User: I have a 93-residue minibinder and its target, a bacterial DUF2442 domain-containing protein. How does the starting design sit?

Target: MILHVTDAKHLQDYQIWLKFNDDAEGVVDLSKELWGGMFEPLKDLSLFSQVKLDTELDTIVWPNGADLAPEFLHELLQQSQGTQHV

Starting design: QNIPKSYRMQYVFRKLQRFQRGEATAKAYRLIRDAYLKIRRDKSLSEDQKFNKWVKIADKIFEEAKKKDYPKEELERLSEMQRSLREVARALQ

Computed backbone of the complex, before any changes:
């Protein structure tokens, strides 16, 4: 099964709730990812909050064209839900 | 090797998404993504035709980008991105 994001919602700050086609769901914090290239402008919350699910790319996209791979987002989610502090 | 033919183009495309942090590679990524979407929508093409057409277009986009007067570091990132395309695409043929 190829992984894709099936639902997304901006919550607050740099947090986005995500749901995947494997039924995984939860909140990721993207604050550490907003550096370089297309991602630096997303530090502006007025732009960050405009995130949308793109059903052709099967992932989240911002108005400036930045996107993130579903596999990357899924890994971040799993780390936040099961990762030890080490 | 065991990726179904209908997923090969998407799989290779997703390996390029990490290259959005440089100036030259982000511009190339956007052009390659636009081509991906146009070809994905083309119902007249078989899955083999879509994959082969997209890989050729992406490779041409890299060749044209490398002709531009970018700093050395940007040209090196473009070459890395192109190698990633070629290596993953070759593995899936």

Reply: Every structure and outcome here is computed by a prediction model, not measured. Two binder helices face the target. On the first, R14 pairs with target E71, R21 pairs with target E33, and Q20 hydrogen-bonds to target D67. On the second, Y29 and R33 also reach D67, while Y36 and L37 lie against target L57.

User: What does R21Y do?

Reply: It is expected to hurt compared with the start, our incumbent. Tyrosine still rests on target W35 and F39 and bonds to the E33 backbone, but loses the E33 salt bridge and the hydrogen bonds to the W35 and G37 backbones.

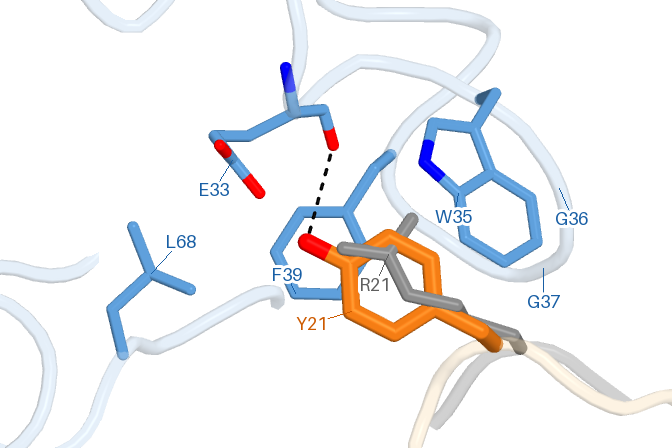
R21Y is shown near target E33, W35 and F39, with the old side chain gray, the new one orange and target residues blue. The close-ups each come from a single predicted structure, whose polar contacts are dashed; the text follows the consensus of the predictions, so the two can differ.

User: And Y29F, on the second helix?

Reply: Predicted binding is weaker. Removing the hydroxyl removes the hydrogen bond to target D67, and the ring now only grazes that residue. The carboxylate probably needs a donor here.

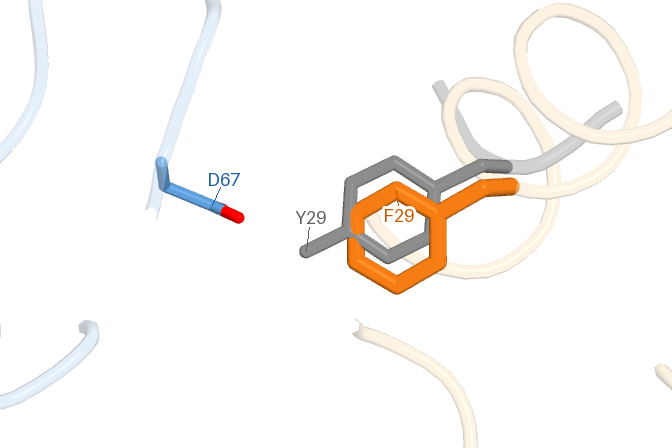
Y29F is shown beside target D67.

User: How does R21V fare?

Reply: This substitution is expected to hurt badly. Only the main-chain hydrogen bond to target G37 survives. Short, branched valine apparently cannot reach target E33, W35 or F39 as arginine does.

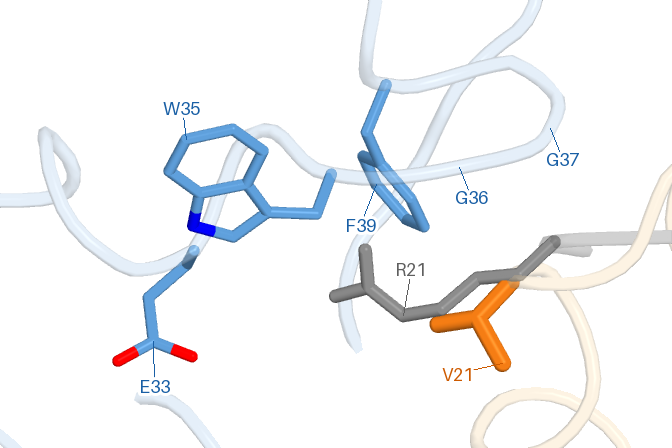
R21V appears with target E33, W35, G37 and F39.

User: What about R41H?

Reply: Predicted binding is stronger, and this mutant becomes the incumbent. On the second helix, a salt bridge to target E56 becomes a hydrogen bond. Binder Q10 and Q17 also gain bonds to the target backbone at L57 and D67, respectively, so the benefit may come from a small resettling of the interface.

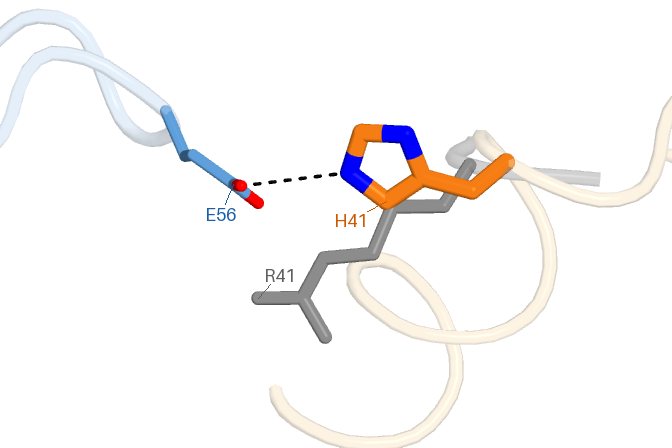
R41H is drawn next to target E56.

User: What happens with Y7E, early in the first helix?

Reply: It is expected to hurt. Glutamate touches target I2, as tyrosine does, but the new backbone bonds made by binder Q10 and Q17 disappear. A charged side chain is plausibly a poorer partner for isoleucine than an aromatic ring.

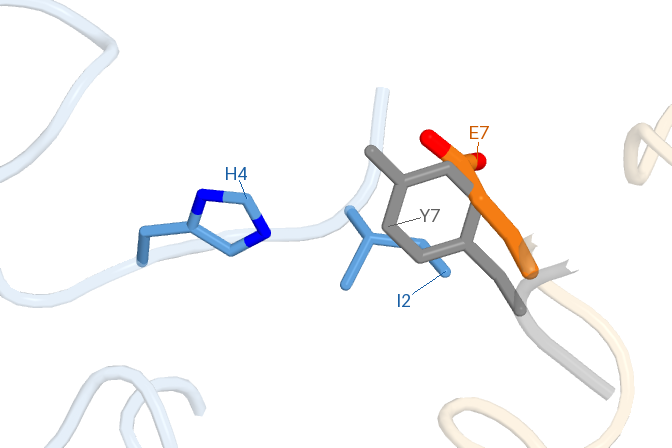
Y7E is shown with target I2 and H4.

User: And Q20E?

Reply: Predicted binding is far weaker. Glutamine bonds to both the side chain and backbone of target D67 and leans on F39, whereas glutamate merely brushes target G37 and F39. Replacing the amide donor with a negative charge probably turns attraction to D67 into repulsion.

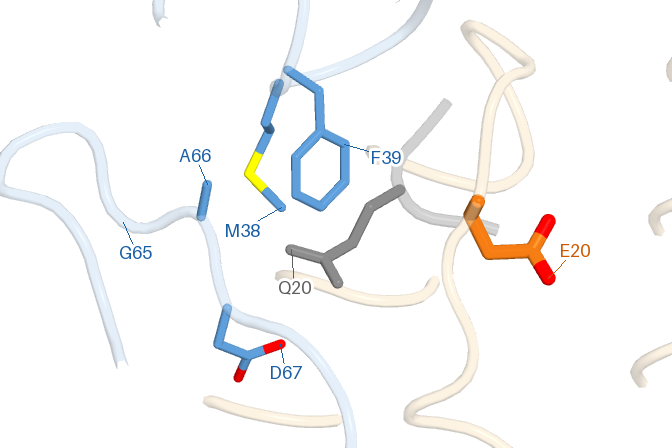
Q20E appears among target M38, F39 and D67.

User: What is the effect of R14L?

Reply: It is expected to hurt a great deal. Leucine contacts target A69 but gives up the L3 backbone bond, the P70 packing and the E71 salt bridge. It may be too short and nonpolar to engage this site fully.

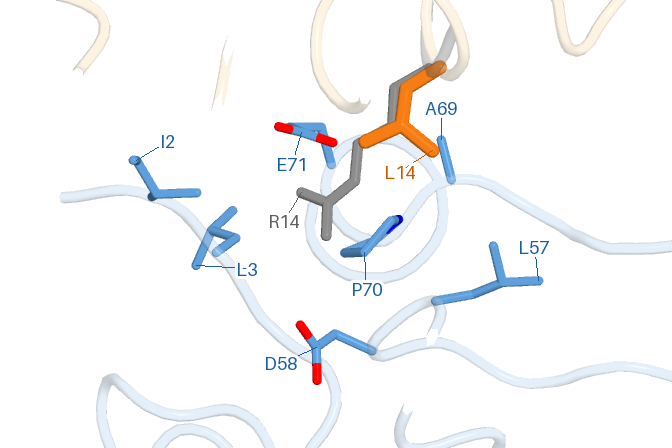
R14L is drawn with target L3, A69, P70 and E71.

User: How about R30L, on the second helix?

Reply: This one is expected to help, and joins R41H in the incumbent. With H41 present, the arginine only skims target M38 and N64, while leucine settles against M38 and G65. A compact hydrophobic side chain likely suits the methionine better.

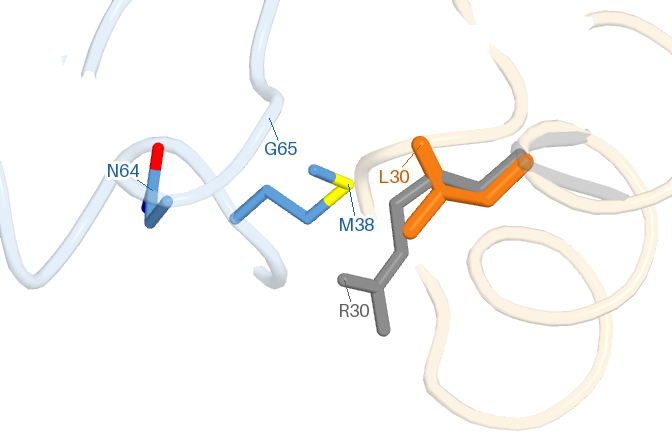
R30L is shown near target M38, N64 and G65.

User: What does Y7T give?

Reply: Weaker predicted binding. Threonine keeps the contact with target I2, but binder P4 loses its own, and binder Q10 releases the target L57 backbone. The smaller side chain may cover I2 less well.

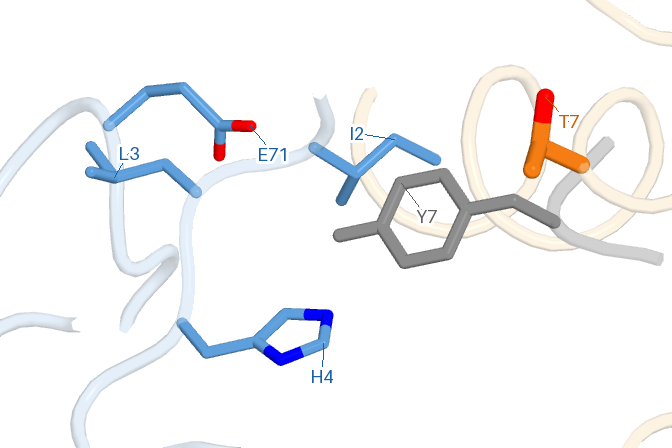
Y7T appears beside target I2, L3, H4 and E71.

User: And R21L?

Reply: Predicted binding is much weaker. Leucine retains the packing against target W35 and F39, but its side chain can form none of arginine's polar bonds to E33 and W35. Hydrophobic contact alone seems insufficient.

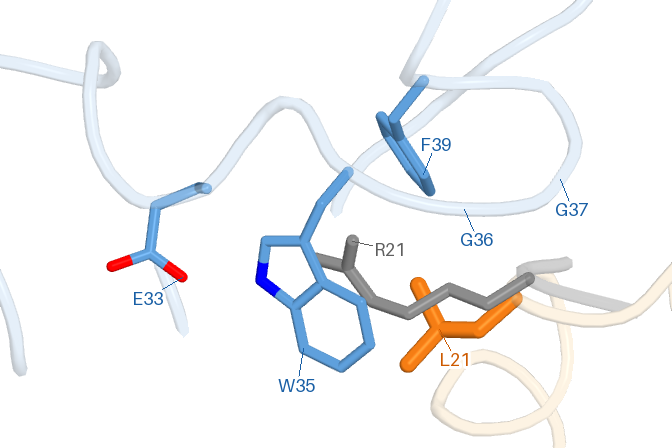
R21L is drawn with target E33, W35 and F39.

User: How does R21M compare with the incumbent?

Reply: It is expected to hurt severely. Of arginine's contacts, methionine keeps only the packing on target W35. Tyrosine's milder penalty may reflect its hydrogen bond to the target E33 backbone, which valine, leucine and methionine all lack.

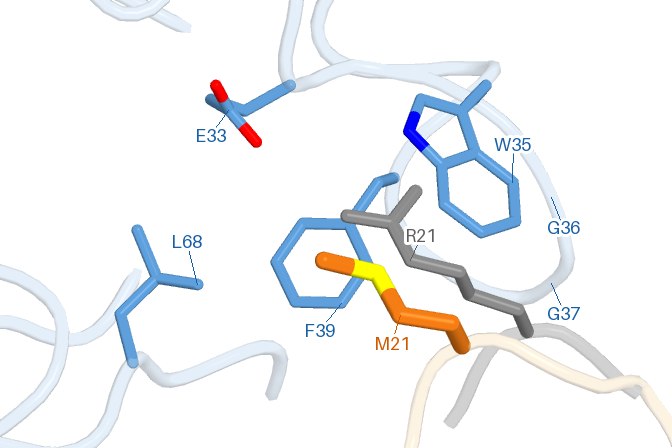
R21M is shown alongside target E33, W35 and F39.

User: What about Y36K, on the second helix?

Reply: Predicted binding is about the same, so the incumbent stays. Lysine hardly reaches target L57, where tyrosine rests. Elsewhere, binder Y7 gains a hydrogen bond to target E71 while binder Q20 loses one to target D67, so gains and losses may cancel.

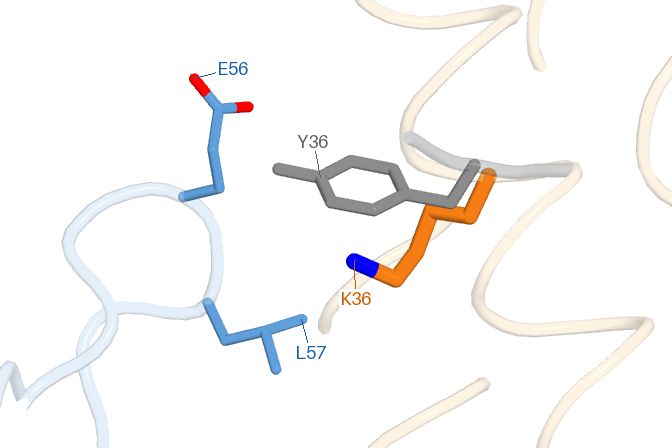
Y36K appears next to target E56 and L57.

User: And A26I, on the same helix?

Reply: It is expected to hurt greatly. Isoleucine keeps alanine's contact with target M38 and adds G37, which does not explain the drop. Its bulk may shift the binder, since binder P4, Q10 and R14 all lose contacts.

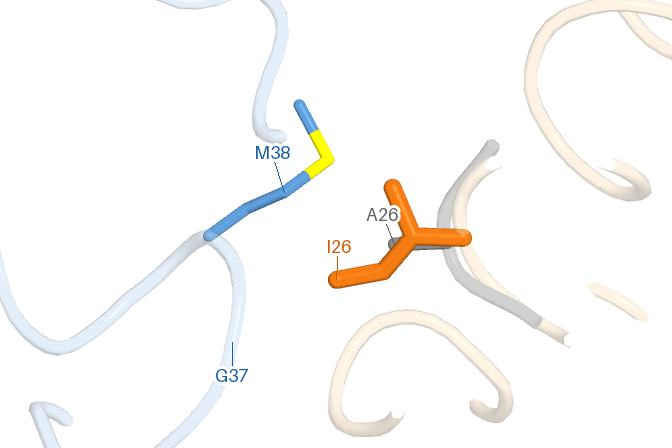
A26I is drawn against target G37 and M38.

User: What does R14Q do?

Reply: Predicted binding is weaker. Glutamine loses the links to target L57, A69 and E71, but preserves the L3 backbone bond and P70 packing. Those may be why it costs less than leucine.

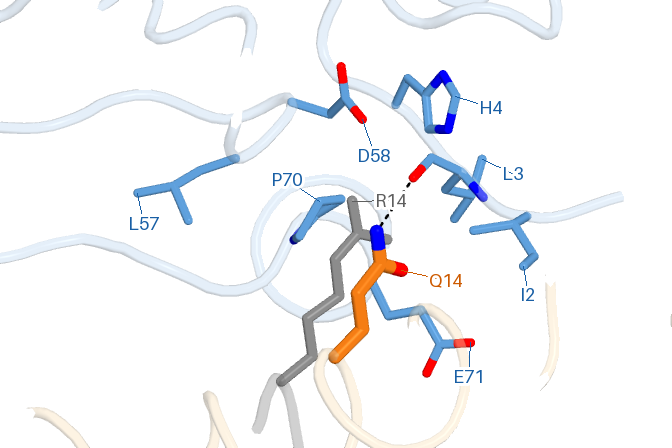
R14Q is shown with target L3, L57, P70 and E71.

User: How does Q20N fare?

Reply: Predicted binding is far weaker. Asparagine still bonds to target D67 and touches F39, but both the packing and the main-chain bond with target M38 vanish. The shorter amide perhaps reaches D67 only by pulling the helix out of place.

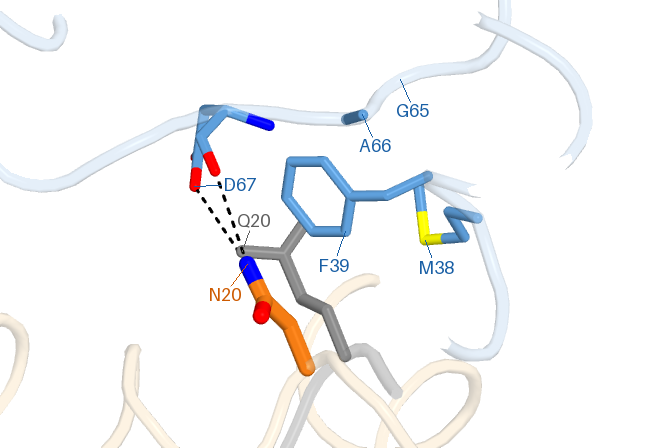
Q20N appears near target M38, F39 and D67.

User: What about Y7E now that the binder carries L30?

Reply: Again it is expected to hurt. Glutamate still meets target I2, while binder P4, Q10 and R14 each lose a contact. The apparent preference for tyrosine holds in both backgrounds.

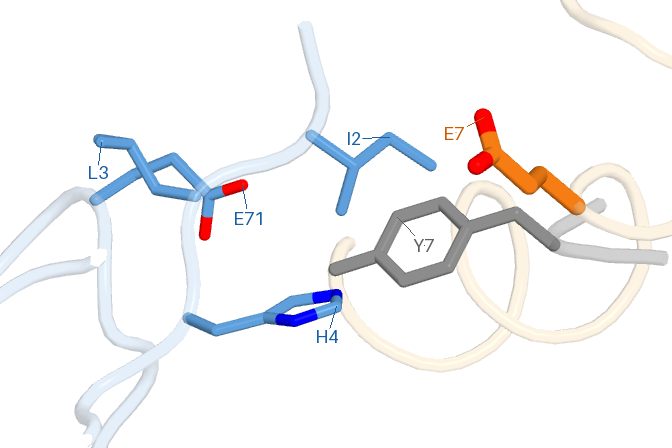
Y7E is drawn beside target I2, L3, H4 and E71.

User: And R33Y?

Reply: This substitution is expected to hurt sharply. Arginine lies along target L57, bonds to the G65 backbone and forms a salt bridge with D67. The mutant cannot be placed reliably on the target, so its contacts are unknown, though losing the charge pair is a plausible cause.

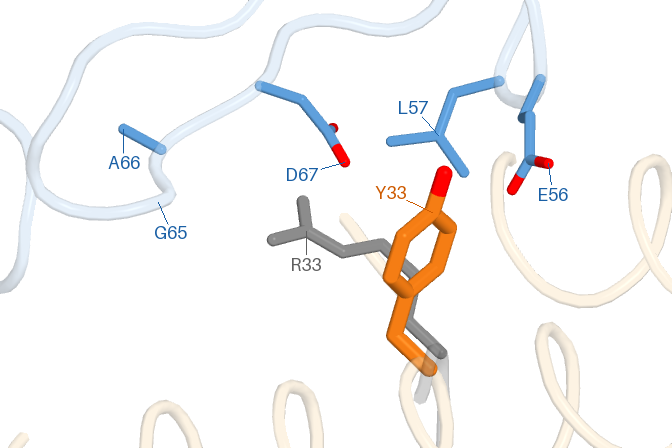
R33Y is overlaid on the earlier design's pose, near target L57, G65 and D67.

User: What happens with R14Y?

Reply: Predicted binding is stronger, making this mutant the incumbent. Tyrosine keeps the bond to the target L57 backbone and the packing on A69 and P70, and adds T59, while giving up L3 and E71. Set beside leucine and glutamine, it suggests that broad packing plus a backbone hydrogen bond matters more here than charge.

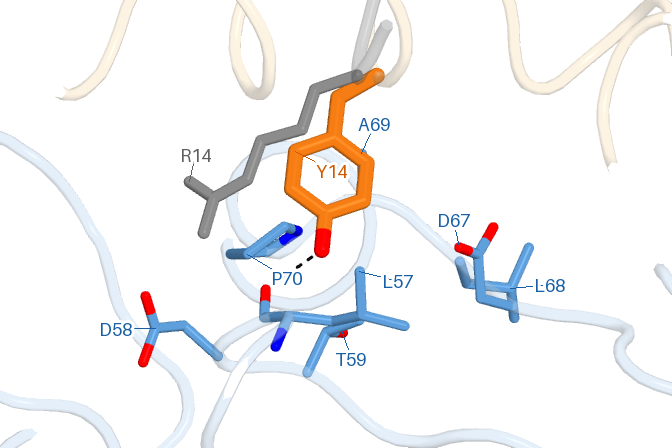
R14Y is shown among target L57, T59, A69 and P70.

User: And Y29H?

Reply: It is expected to hurt. Histidine makes only glancing contact with target D67, and tyrosine's hydrogen bond is gone. Although histidine can donate such a bond, it is probably too short to do so here.

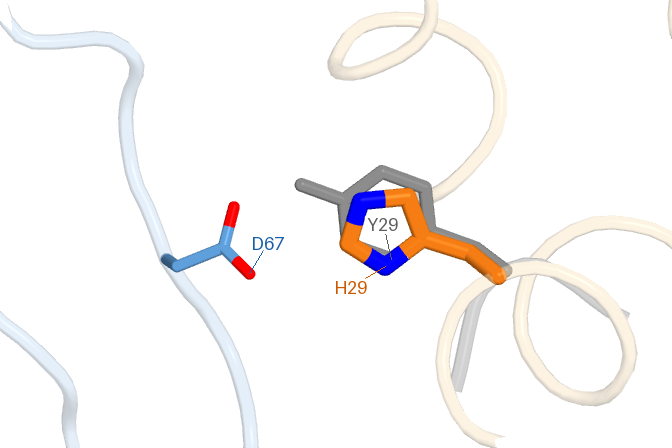
Y29H appears beside target D67.

User: Which design ranks highest overall?

Reply: The one carrying R14Y, R30L and R41H, whose predicted binding is far stronger than the start's, with a confidently modelled interface.

Its sequence: QNIPKSYRMQYVFYKLQRFQRGEATAKAYLLIRDAYLKIRHDKSLSEDQKFNKWVKIADKIFEEAKKKDYPKEELERLSEMQRSLREVARALQ

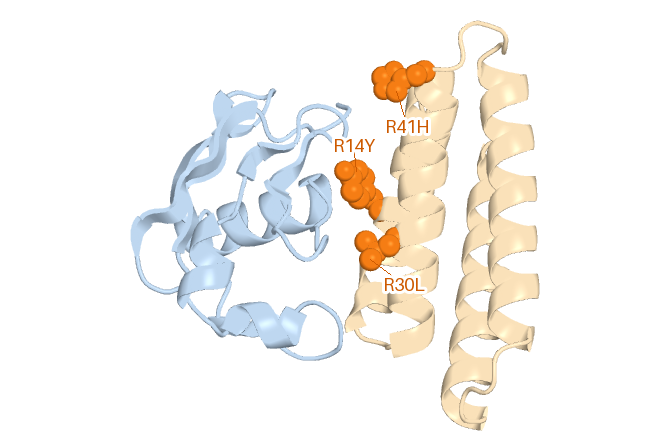
The final complex shows the target in pale blue and the binder in pale orange, with binder Y14, L30 and H41 as orange spheres.

User: What does this target want from a binder?

Reply: The predictions favor well-placed donors around target D67: glutamine at binder position 20, tyrosine at 29 and arginine at 33. They also favor arginine at 21, which combines a salt bridge to target E33 with backbone bonds and packing on W35 and F39.

Around these polar anchors, they prefer tyrosine at 14 against target T59, A69 and P70, tyrosine at 7 against target I2, and leucine at 30 with a small alanine at 26 against target M38. Histidine at 41 ranks above arginine opposite target E56, while position 36 accepts tyrosine or lysine.

They disfavor an acid or a shorter amide at 20, nonpolar aliphatic side chains at 14 or 21, a bulky isoleucine at 26, and any loss of the tyrosine hydroxyl at 29.